# Review of a nanobody against a DUF5615 family PIN-like protein

A tryptophan on a β-strand stood at the centre of the site on this target, a DUF5615 family PIN-like protein from Gemmatimonadota. The binder was a 125-residue nanobody (VHH). All structures and binding effects here were computed rather than measured, and may be mistaken.

Target sequence: MSPPLLFDVHVHHGACARLREAGIDAVHGGDEGLGGADDLDVLLAAAEEGRVVVTRNYQDFAPLVEELVRRGREFPGVLFLSPAIPPSDLAAHVRALSACSEAAADGNPVRNTYGWVGPA

Starting nanobody: QVQLQESGGGLVQAGGSLRLSCAASGRIDDDYAAGWFRKAPGKEREFVAAIIFAADYTYYADSVKGRFAFSRDNAKNTVYLQMNSLKPEDTAVYYCVAVRIVYFRYRNPGYYDYWGQGTQVTVSS

This is the structural model for those sequences.
């Protein structure tokens, strides 16, 4: 069972509904009132709902994750979408995150860390 | 299928340098990650370095940051590990690794589908 997801506001908005149709619990930060939130606030908001953050901003999020781990802070995790997934391609997002959900098996393999998602 | 062949290992004195090479027989491109793990006797395999090709972004183990540098030559389908300021603790068999990313965590050796046979690095005191 894949963990529930929260898309950072810059990730393709339309993919969330299609993922939910495929049985993957996904919400978009823009629909959750996170427009304008900084990256730490996005992580903390996602943590309150038990959601893994999905983002393309590996440069800013990776150091934040590493700092939280160093300090022993619990959080559900982060998934980085590879630049090889075209940002505007809805179907590519759905394929990649569906394949990621299947590969993750049960549980949450990115708890307190981050992973990468590539094109399916 | 990708086949990986390491070279450049050997015996070096502490403080010295080596450059490891890893040539791939199949194309490794922007859908891939590539990296290096090492195995010392009596220890579990240890992450050393990895690159996410599409991001051109490289991760290093804390124990090697500032001493090791990962690079690639796309024309030769080859990745390199420049190892400087070597310590006896760096003694290990070094494995080149690669995977086509669907989902993966770069520090976990179980996510890499392709492994070279390894090259021995021995650092004498």
């Amino acid at each position: 069972m894949s963990p529930p997801l929260l898309f950072d506001v810059h990730v393709h908005h339309g993919a969330c509904a299609r993922l939910r149709e495929a049985g993957i619990d996904a919400v978009h930060g823009g629909d959750e009132g996170l427009g304008g939130a900084d990256d730490l606030d996005v992580l903390l908001a996602a943590a309150e709902e038990g959601r893994v953050v999905v983002t393309r901003n590996y440069q800013d999020f990776a150091p934040l994750v590493e700092e939280l781990v160093r300090r022993g802070r619990e959080f559900p995790g982060v998934l980085f979408l590879s630049p090889a997934i075209p940002p505007s391609d809805l179907a590519a997002h759905v394929r990649a995150l569906s394949a990621c959900s299947e590969a993750a098996a049960d549980g949450n393999p990115v708890r307190n860390t981050y992973g990468w998602v590539g094109p399916a | 299928q990708v086949q990986l062949q390491e070279s450049g290992g050997g015996l070096v004195q502490a403080g010295g340098s080596l450059r490891l090479s890893c040539a791939a027989s199949g194309r490794i491109d922007d859908d891939y990650a590539a990296g290096w793990f090492r195995k010392a006797p009596g220890k579990e395999r240890e992450f050393v370095a990895a690159i996410i090709f599409a991001a051109d972004y490289t991760y290093y183990a804390d124990s090697v940051k500032g001493r090791f540098a990962f690079s690639r030559d796309n024309a030769k389908n080859t990745v390199y590990l420049q190892m400087n300021s070597l310590k006896p603790e760096d003694t290990a068999v070094y494995y080149c690794v690669a995977v086509r990313i669907v989902y993966f965590r770069y520090r976990n050796p179980g996510y890499y589908d392709y492994w070279g046979q390894g090259t021995q690095v021995t650092v004498s005191s």

Numbering runs sequentially along each chain, without an antibody scheme. In the starting model, CDR3 lay along the strand carrying that tryptophan, target W116, and made backbone hydrogen bonds to target W116 and G118. CDR2 also met the tryptophan and reached target Y58, P83, A84 and Y114. In each round, a script made replacements in the best design so far, called the template.

1. The first replacement was I101H in CDR3, where the isoleucine rested against target W116 and G118. It tended to worsen predicted binding greatly, and the template was kept. The variant could not be placed on the target with confidence, so there were no new contacts to read. A polar imidazole may have been a poor substitute for an aliphatic side chain beside the tryptophan.

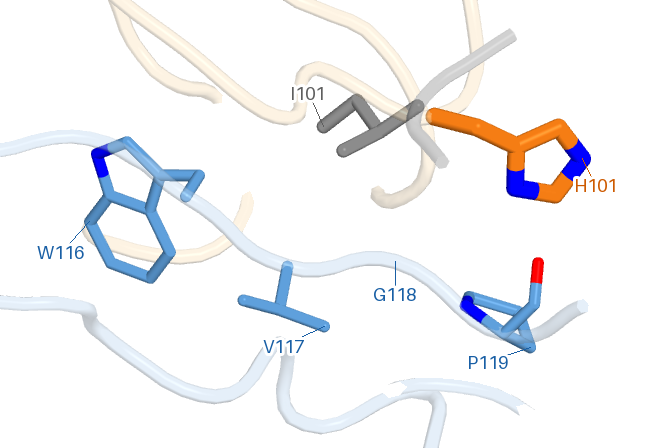
I101H beside target W116, V117, G118 and P119, with the old side chain in gray, the new one in orange and target residues in blue. Here and below, any dashes link polar atoms that lie close in one sampled model; the text goes by what most predictions agree on, which may be fewer bonds.

2. I52M/V102R changed a CDR2 isoleucine touching target W116 and a CDR3 valine that touched target A99 and bonded to the backbone of target G118. The pair was predicted to reduce affinity and was dropped. Binder M52 still met the tryptophan, while R102 kept the backbone bond but traded target A99 for A120. Nearby, binder R100 lost its hydrogen bond to target P119, and I101 its contact with target G118. The long arginine may have disturbed the loop, although neither replacement was isolated.

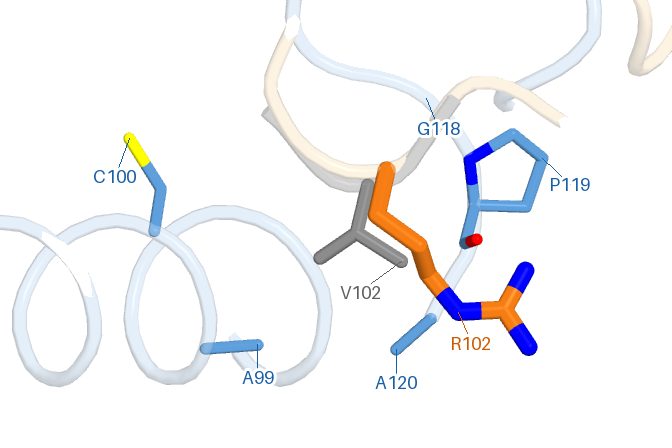
V102R with target A99, C100, G118 and A120.

3. A55M/Y57L altered CDR2. The alanine touched target Y58, P83 and W116 and hydrogen-bonded to Y58 through its backbone, and the binder's tyrosine also leaned on target Y58. With both changes made, predicted affinity slipped, so the template stood. Binder M55 lost target Y58, though L57 touched target Y58 and W116, and binder Y59 gained hydrogen bonds to target Y58 and Y114. Methionine was possibly too bulky, but losing the ring at 57 could also have mattered.

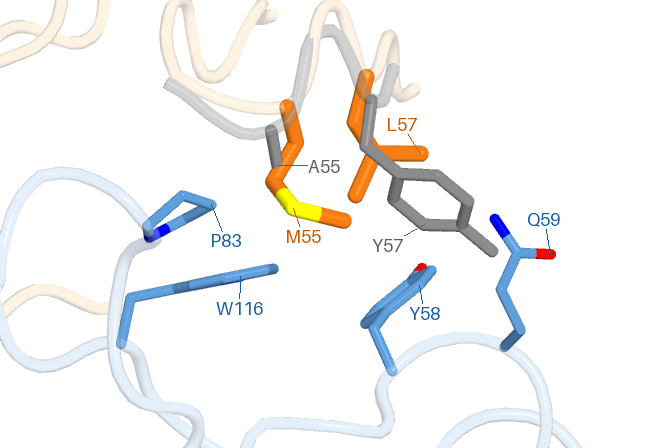
A55M/Y57L with target Y58, Q59, P83 and W116.

4. Y103V replaced a CDR3 tyrosine lodged among target L79, C100, P109 and V110. It greatly improved predicted binding and became the template. The valine retained only target C100. Binder R105 gained contact with target T113, and A55 lost its bond to target Y58. Since a smaller contact surface did better, the tyrosine had probably carried a cost, perhaps from burying its hydroxyl in a nonpolar pocket.

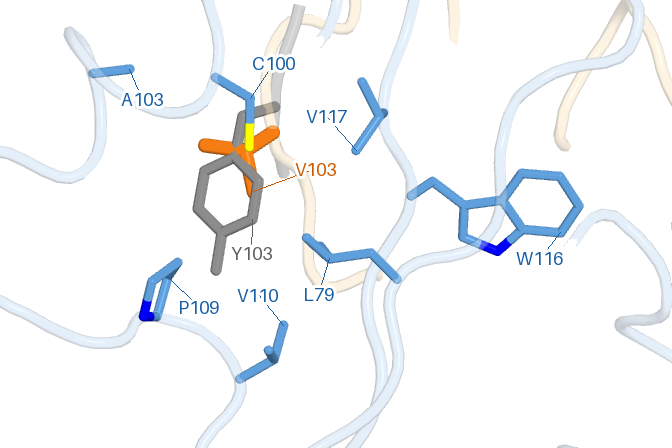
Y103V with target L79, C100, P109 and V110.

5. F104I changed a CDR3 residue that met target W116 through both its ring and a backbone hydrogen bond. In the modelled complex this was an affinity-reducing change, and it was set aside. Isoleucine kept the bond but lost the side-chain contact, which this template apparently relied on.

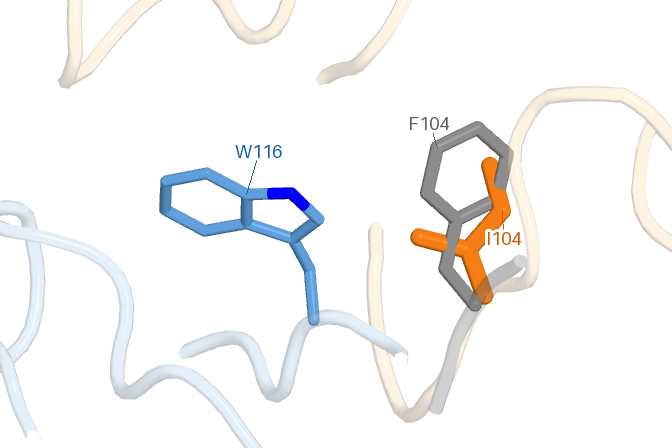
F104I beside target W116.

6. V102G removed the binder side chain lying against target A99, at a position whose backbone paired with target G118. Computed affinity fell, and the valine stayed. The backbone bond survived, but the contact with target A99 did not. Lost nonpolar contact and a more flexible loop were both plausible costs.

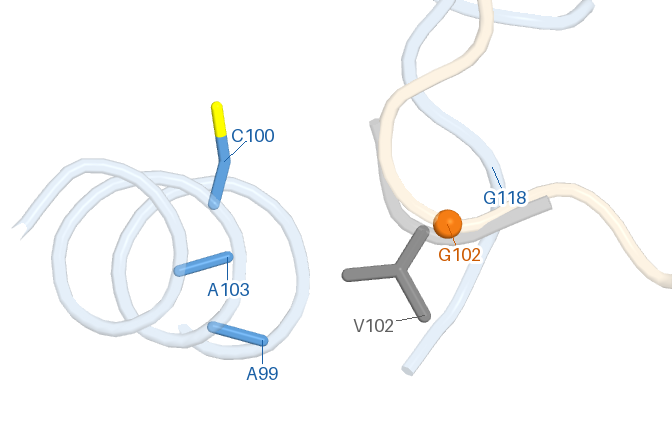
V102G with target A99, C100 and G118.

7. Y106F took the hydroxyl from a CDR3 tyrosine that, in this template, both touched and hydrogen-bonded to target Y114. Predicted binding worsened sharply, and the variant was discarded. Phenylalanine preserved the contact without the bond, suggesting that an aromatic ring here depended on that polar anchor.

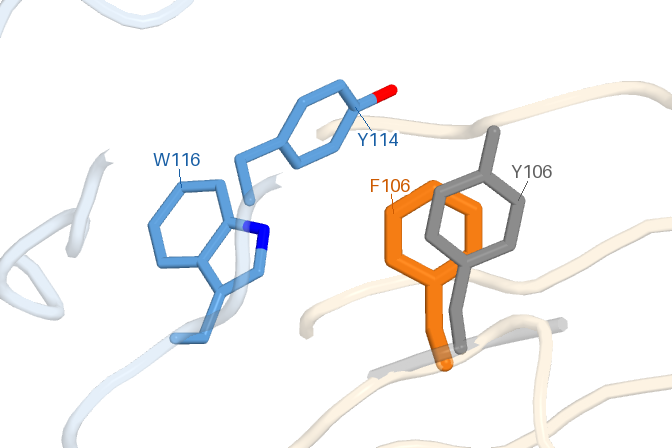
Y106F with target Y114 and W116.

8. D30M/I101H changed a CDR1 aspartate that only grazed target S82 and A84, along with the isoleucine now lying across target W116, V117 and G118. The combination was predicted to be strongly affinity-reducing and was not kept. No reliable binding arrangement emerged. Histidine alone had done the same in round 1, making it the likelier cause and leaving the effect of D30M unknown.

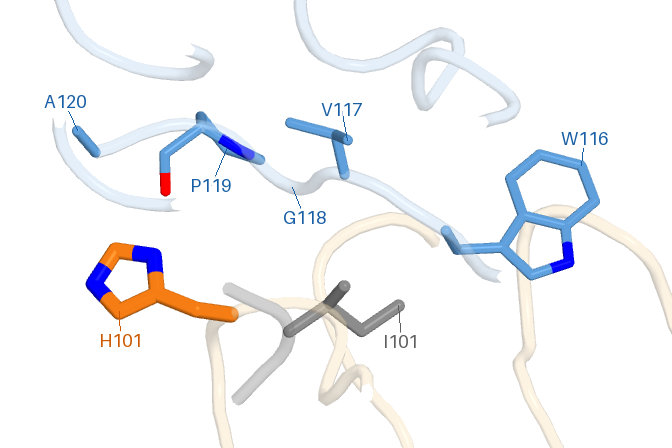
I101H with target W116, V117, G118, P119 and A120.

9. I101L moved the branch point of the same binder side chain, which touched target W116, V117 and G118. Expected affinity dropped steeply, leaving the template unchanged. Leucine reached only target G118. In this version of the loop, shape seemed to matter as well as hydrophobicity.

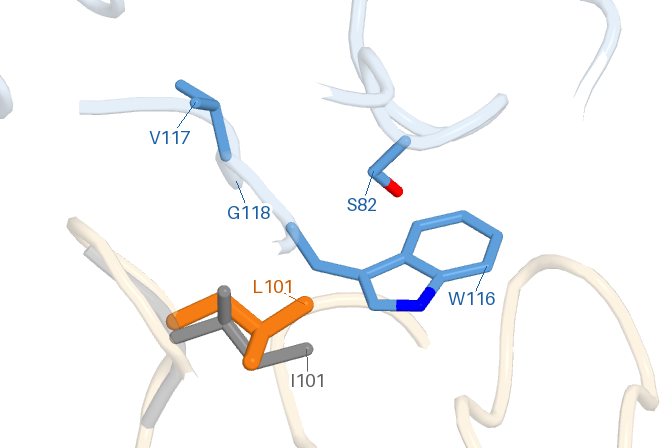
I101L with target S82, W116, V117 and G118.

10. Y59V/R100T replaced a CDR2 tyrosine that contacted target Y114 and W116, hydrogen-bonding to the latter, and a CDR3 arginine that brushed target P119. The pair tended to worsen modelled binding and was dropped. Binder V59 scarcely reached target Y114, and T100 had no lasting contact. Binder A55 and Y57 gained hydrogen bonds to target Y58 and Y114 respectively, and Y57 reached target W116, without making up the loss. Removing the well-engaged tyrosine was the more likely cost, though it was not tested alone.

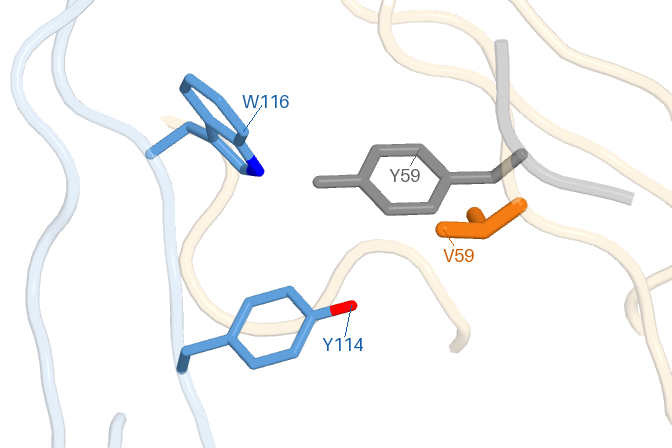
Y59V with target Y114 and W116.

11. V103F/Y106I changed the binder valine touching target C100 and the tyrosine bonded to target Y114. The variant was predicted to enhance affinity and became the template. Binder F103 filled the pocket of target L79, C100, P109, V110 and G115. Binder I106 touched target Y114 without a hydrogen bond, and R107 gained a salt bridge to target E66. A ring lacking a hydroxyl plausibly suited the pocket, but the gain belonged to the pair. The bond at 106 was evidently dispensable in this setting.

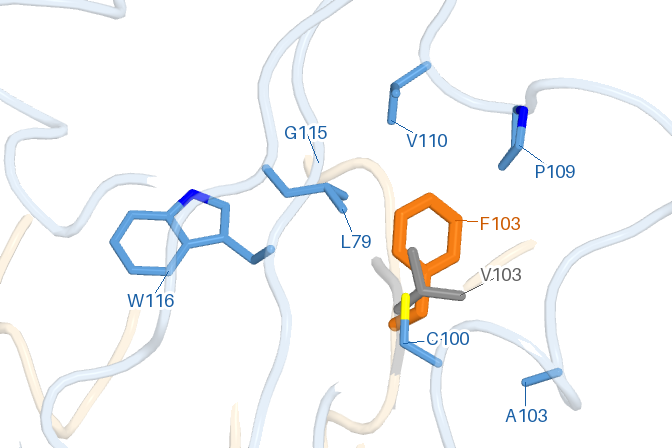
V103F with target L79, C100, P109, V110 and G115.

12. F104I was tried on the new template, where the phenylalanine again lay against target W116 and bonded to its backbone. This time predicted affinity climbed, and the replacement was carried forward. As in round 5, isoleucine kept only the backbone bond. Now, however, binder Y59 reached target E66 and framework D62 formed a salt bridge with target R70, although binder K65 also brought a like charge near that arginine. The smaller side chain may have let this template settle closer to the target helix.

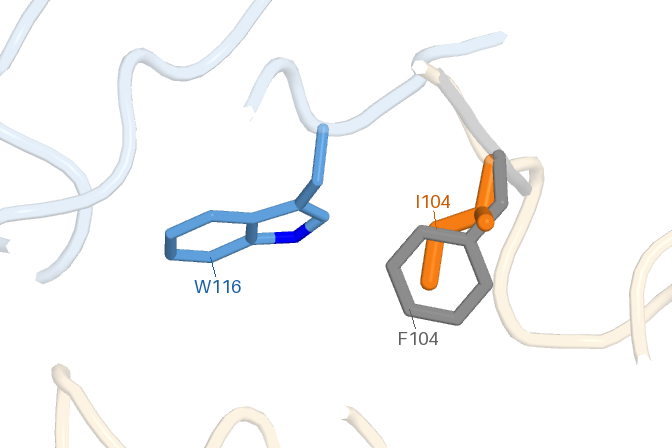
F104I next to target W116.

13. F103Y/I104F restored the starting residues at the binder's pocket-filling position and at its neighbour, which bonded to target W116. Predicted binding became far worse, and the template held. Binder F104 regained the tryptophan contact, while Y103 occupied the pocket but missed target G115. Binder Y57 moved from target A62 to Q59, Y59 left target E66, and R107 lost a hydrogen bond to target Y114. Rounds 4 and 12 suggested that both reversions contributed.

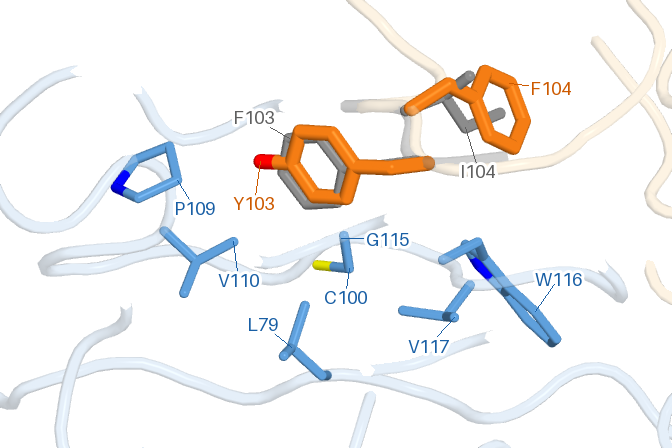
F103Y/I104F with target L79, C100, P109, V110, G115 and W116.

14. I106V shortened the binder side chain resting on target Y114. The change was computed to be roughly affinity-neutral, and isoleucine was retained. Valine lost that contact and only skimmed target W116, implying that contact from position 106 contributed little in this template.

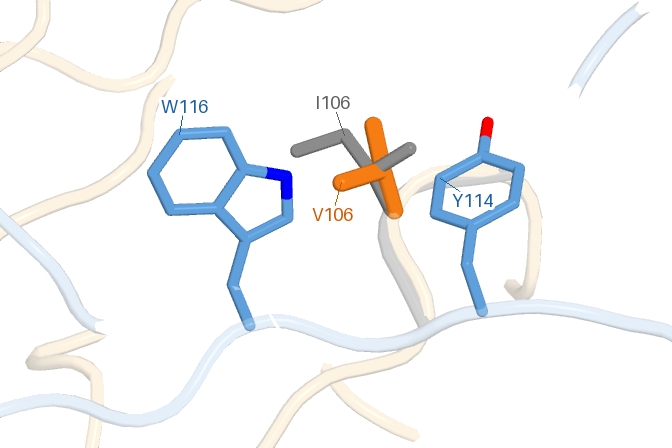
I106V with target Y114 and W116.

15. A55G/I101L changed the CDR2 alanine, which touched target Y58, P83 and W116 and was again bonded to Y58, and the CDR3 isoleucine on target V117 and G118. Predicted affinity fell a long way, and the pair was rejected. Binder L101 kept its contacts and added target W116, whereas G55 was left with a faint touch on target P83. Binder Y57, Y59 and D62 lost target A62, E66 and R70 respectively. This pattern pointed to glycine unseating CDR2, though the round alone could not separate the replacements.

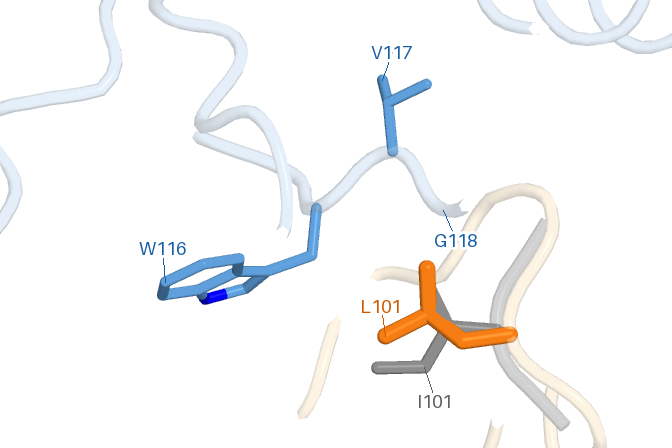
I101L with target W116, V117 and G118.

16. A54P replaced the CDR2 alanine set against target P83 and A84. It worsened modelled binding greatly and was not adopted. Proline kept the local contacts and binder D31 gained one with target P119, but the links to target A62, E66 and R70 disappeared again. Proline's constrained backbone may have shifted how the nanobody sat against the helix.

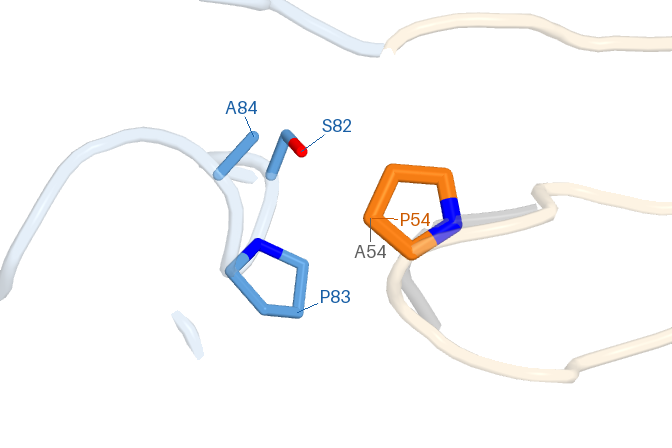
A54P with target S82, P83 and A84.

17. I101L was made alone, with the isoleucine touching target V117 and G118. Predicted affinity was essentially preserved, and the template remained. Leucine exchanged target G118 for W116 and kept V117, which may explain why it fared better than in round 9, where it lost both of those nonpolar partners. The result also implicated A55G in round 15.

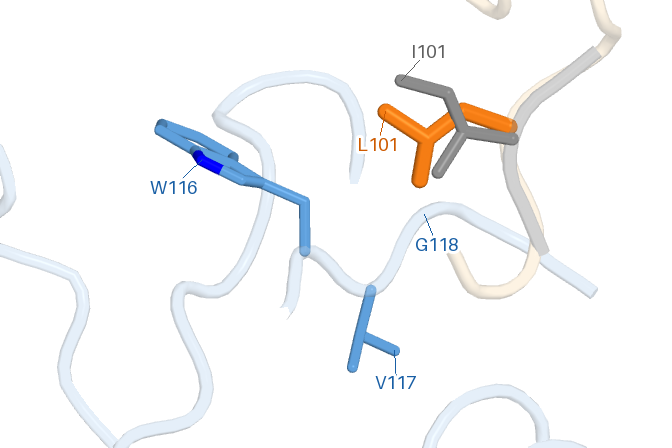
I101L beside target W116, V117 and G118.

18. A54R/R107Y changed the binder alanine against target P83 and A84 and the CDR3 arginine that formed a salt bridge with target E66 and a hydrogen bond with target Y114. With these replacements, expected affinity dropped sharply, and the template was kept. The complex was too uncertain for contacts to explain the result. Crowding at 54 and loss of the charge pair were both possible causes.

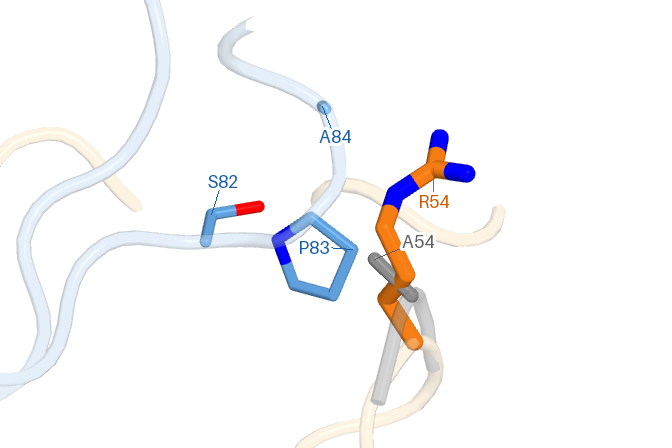
A54R with target S82, P83 and A84.

The best design was the template from round 12, which differed from the start by Y103F/F104I/Y106I. It was predicted to bind far better than the starting nanobody, and its interface was modelled with confidence.

Final nanobody: QVQLQESGGGLVQAGGSLRLSCAASGRIDDDYAAGWFRKAPGKEREFVAAIIFAADYTYYADSVKGRFAFSRDNAKNTVYLQMNSLKPEDTAVYYCVAVRIVFIRIRNPGYYDYWGQGTQVTVSS

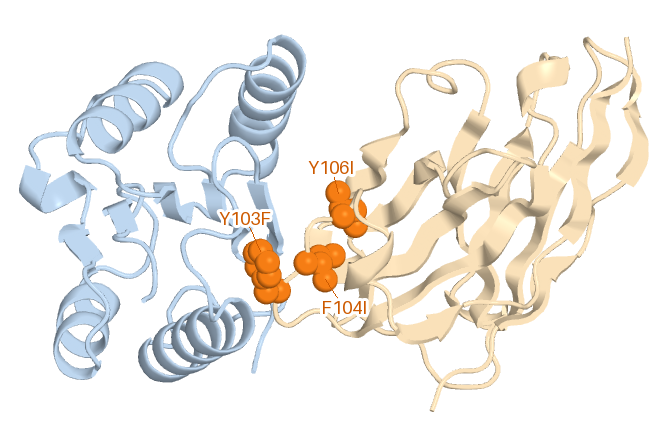
The whole final complex, with the target in pale blue, the binder in pale orange and the side chains changed from the start as orange spheres.

The predictions favored a CDR3 whose backbone at positions 102 and 104 paired with target G118 and W116, with nonpolar side chains around those bonds. Binder position 103 did best without a hydroxyl, and phenylalanine filled the pocket of target L79, C100, P109 and V110. Valine suited 102, and isoleucine was the dependable choice at 101. Isoleucine at 104 helped only once F103 and I106 were present, and in the final setting 106 accepted either isoleucine or valine. Replacements in this loop therefore deserved retesting whenever their neighbours changed.

Elsewhere, the predictions favored keeping small alanines at binder 54 and 55 and tyrosines at 57 and 59. The best model also paired binder R107 and D62 with target E66 and R70, though neither salt bridge was tested alone. They argued against histidine at 101, glycine at 102, tyrosine at 103, proline at 54 and, in the template where it was tried, phenylalanine at 106. Paired replacements also cast doubt on glycine or methionine at 55 and arginine at 54 or 102. Once the contacts with the target helix around A62 and E66 had formed, every variant that lost them was predicted to bind far worse.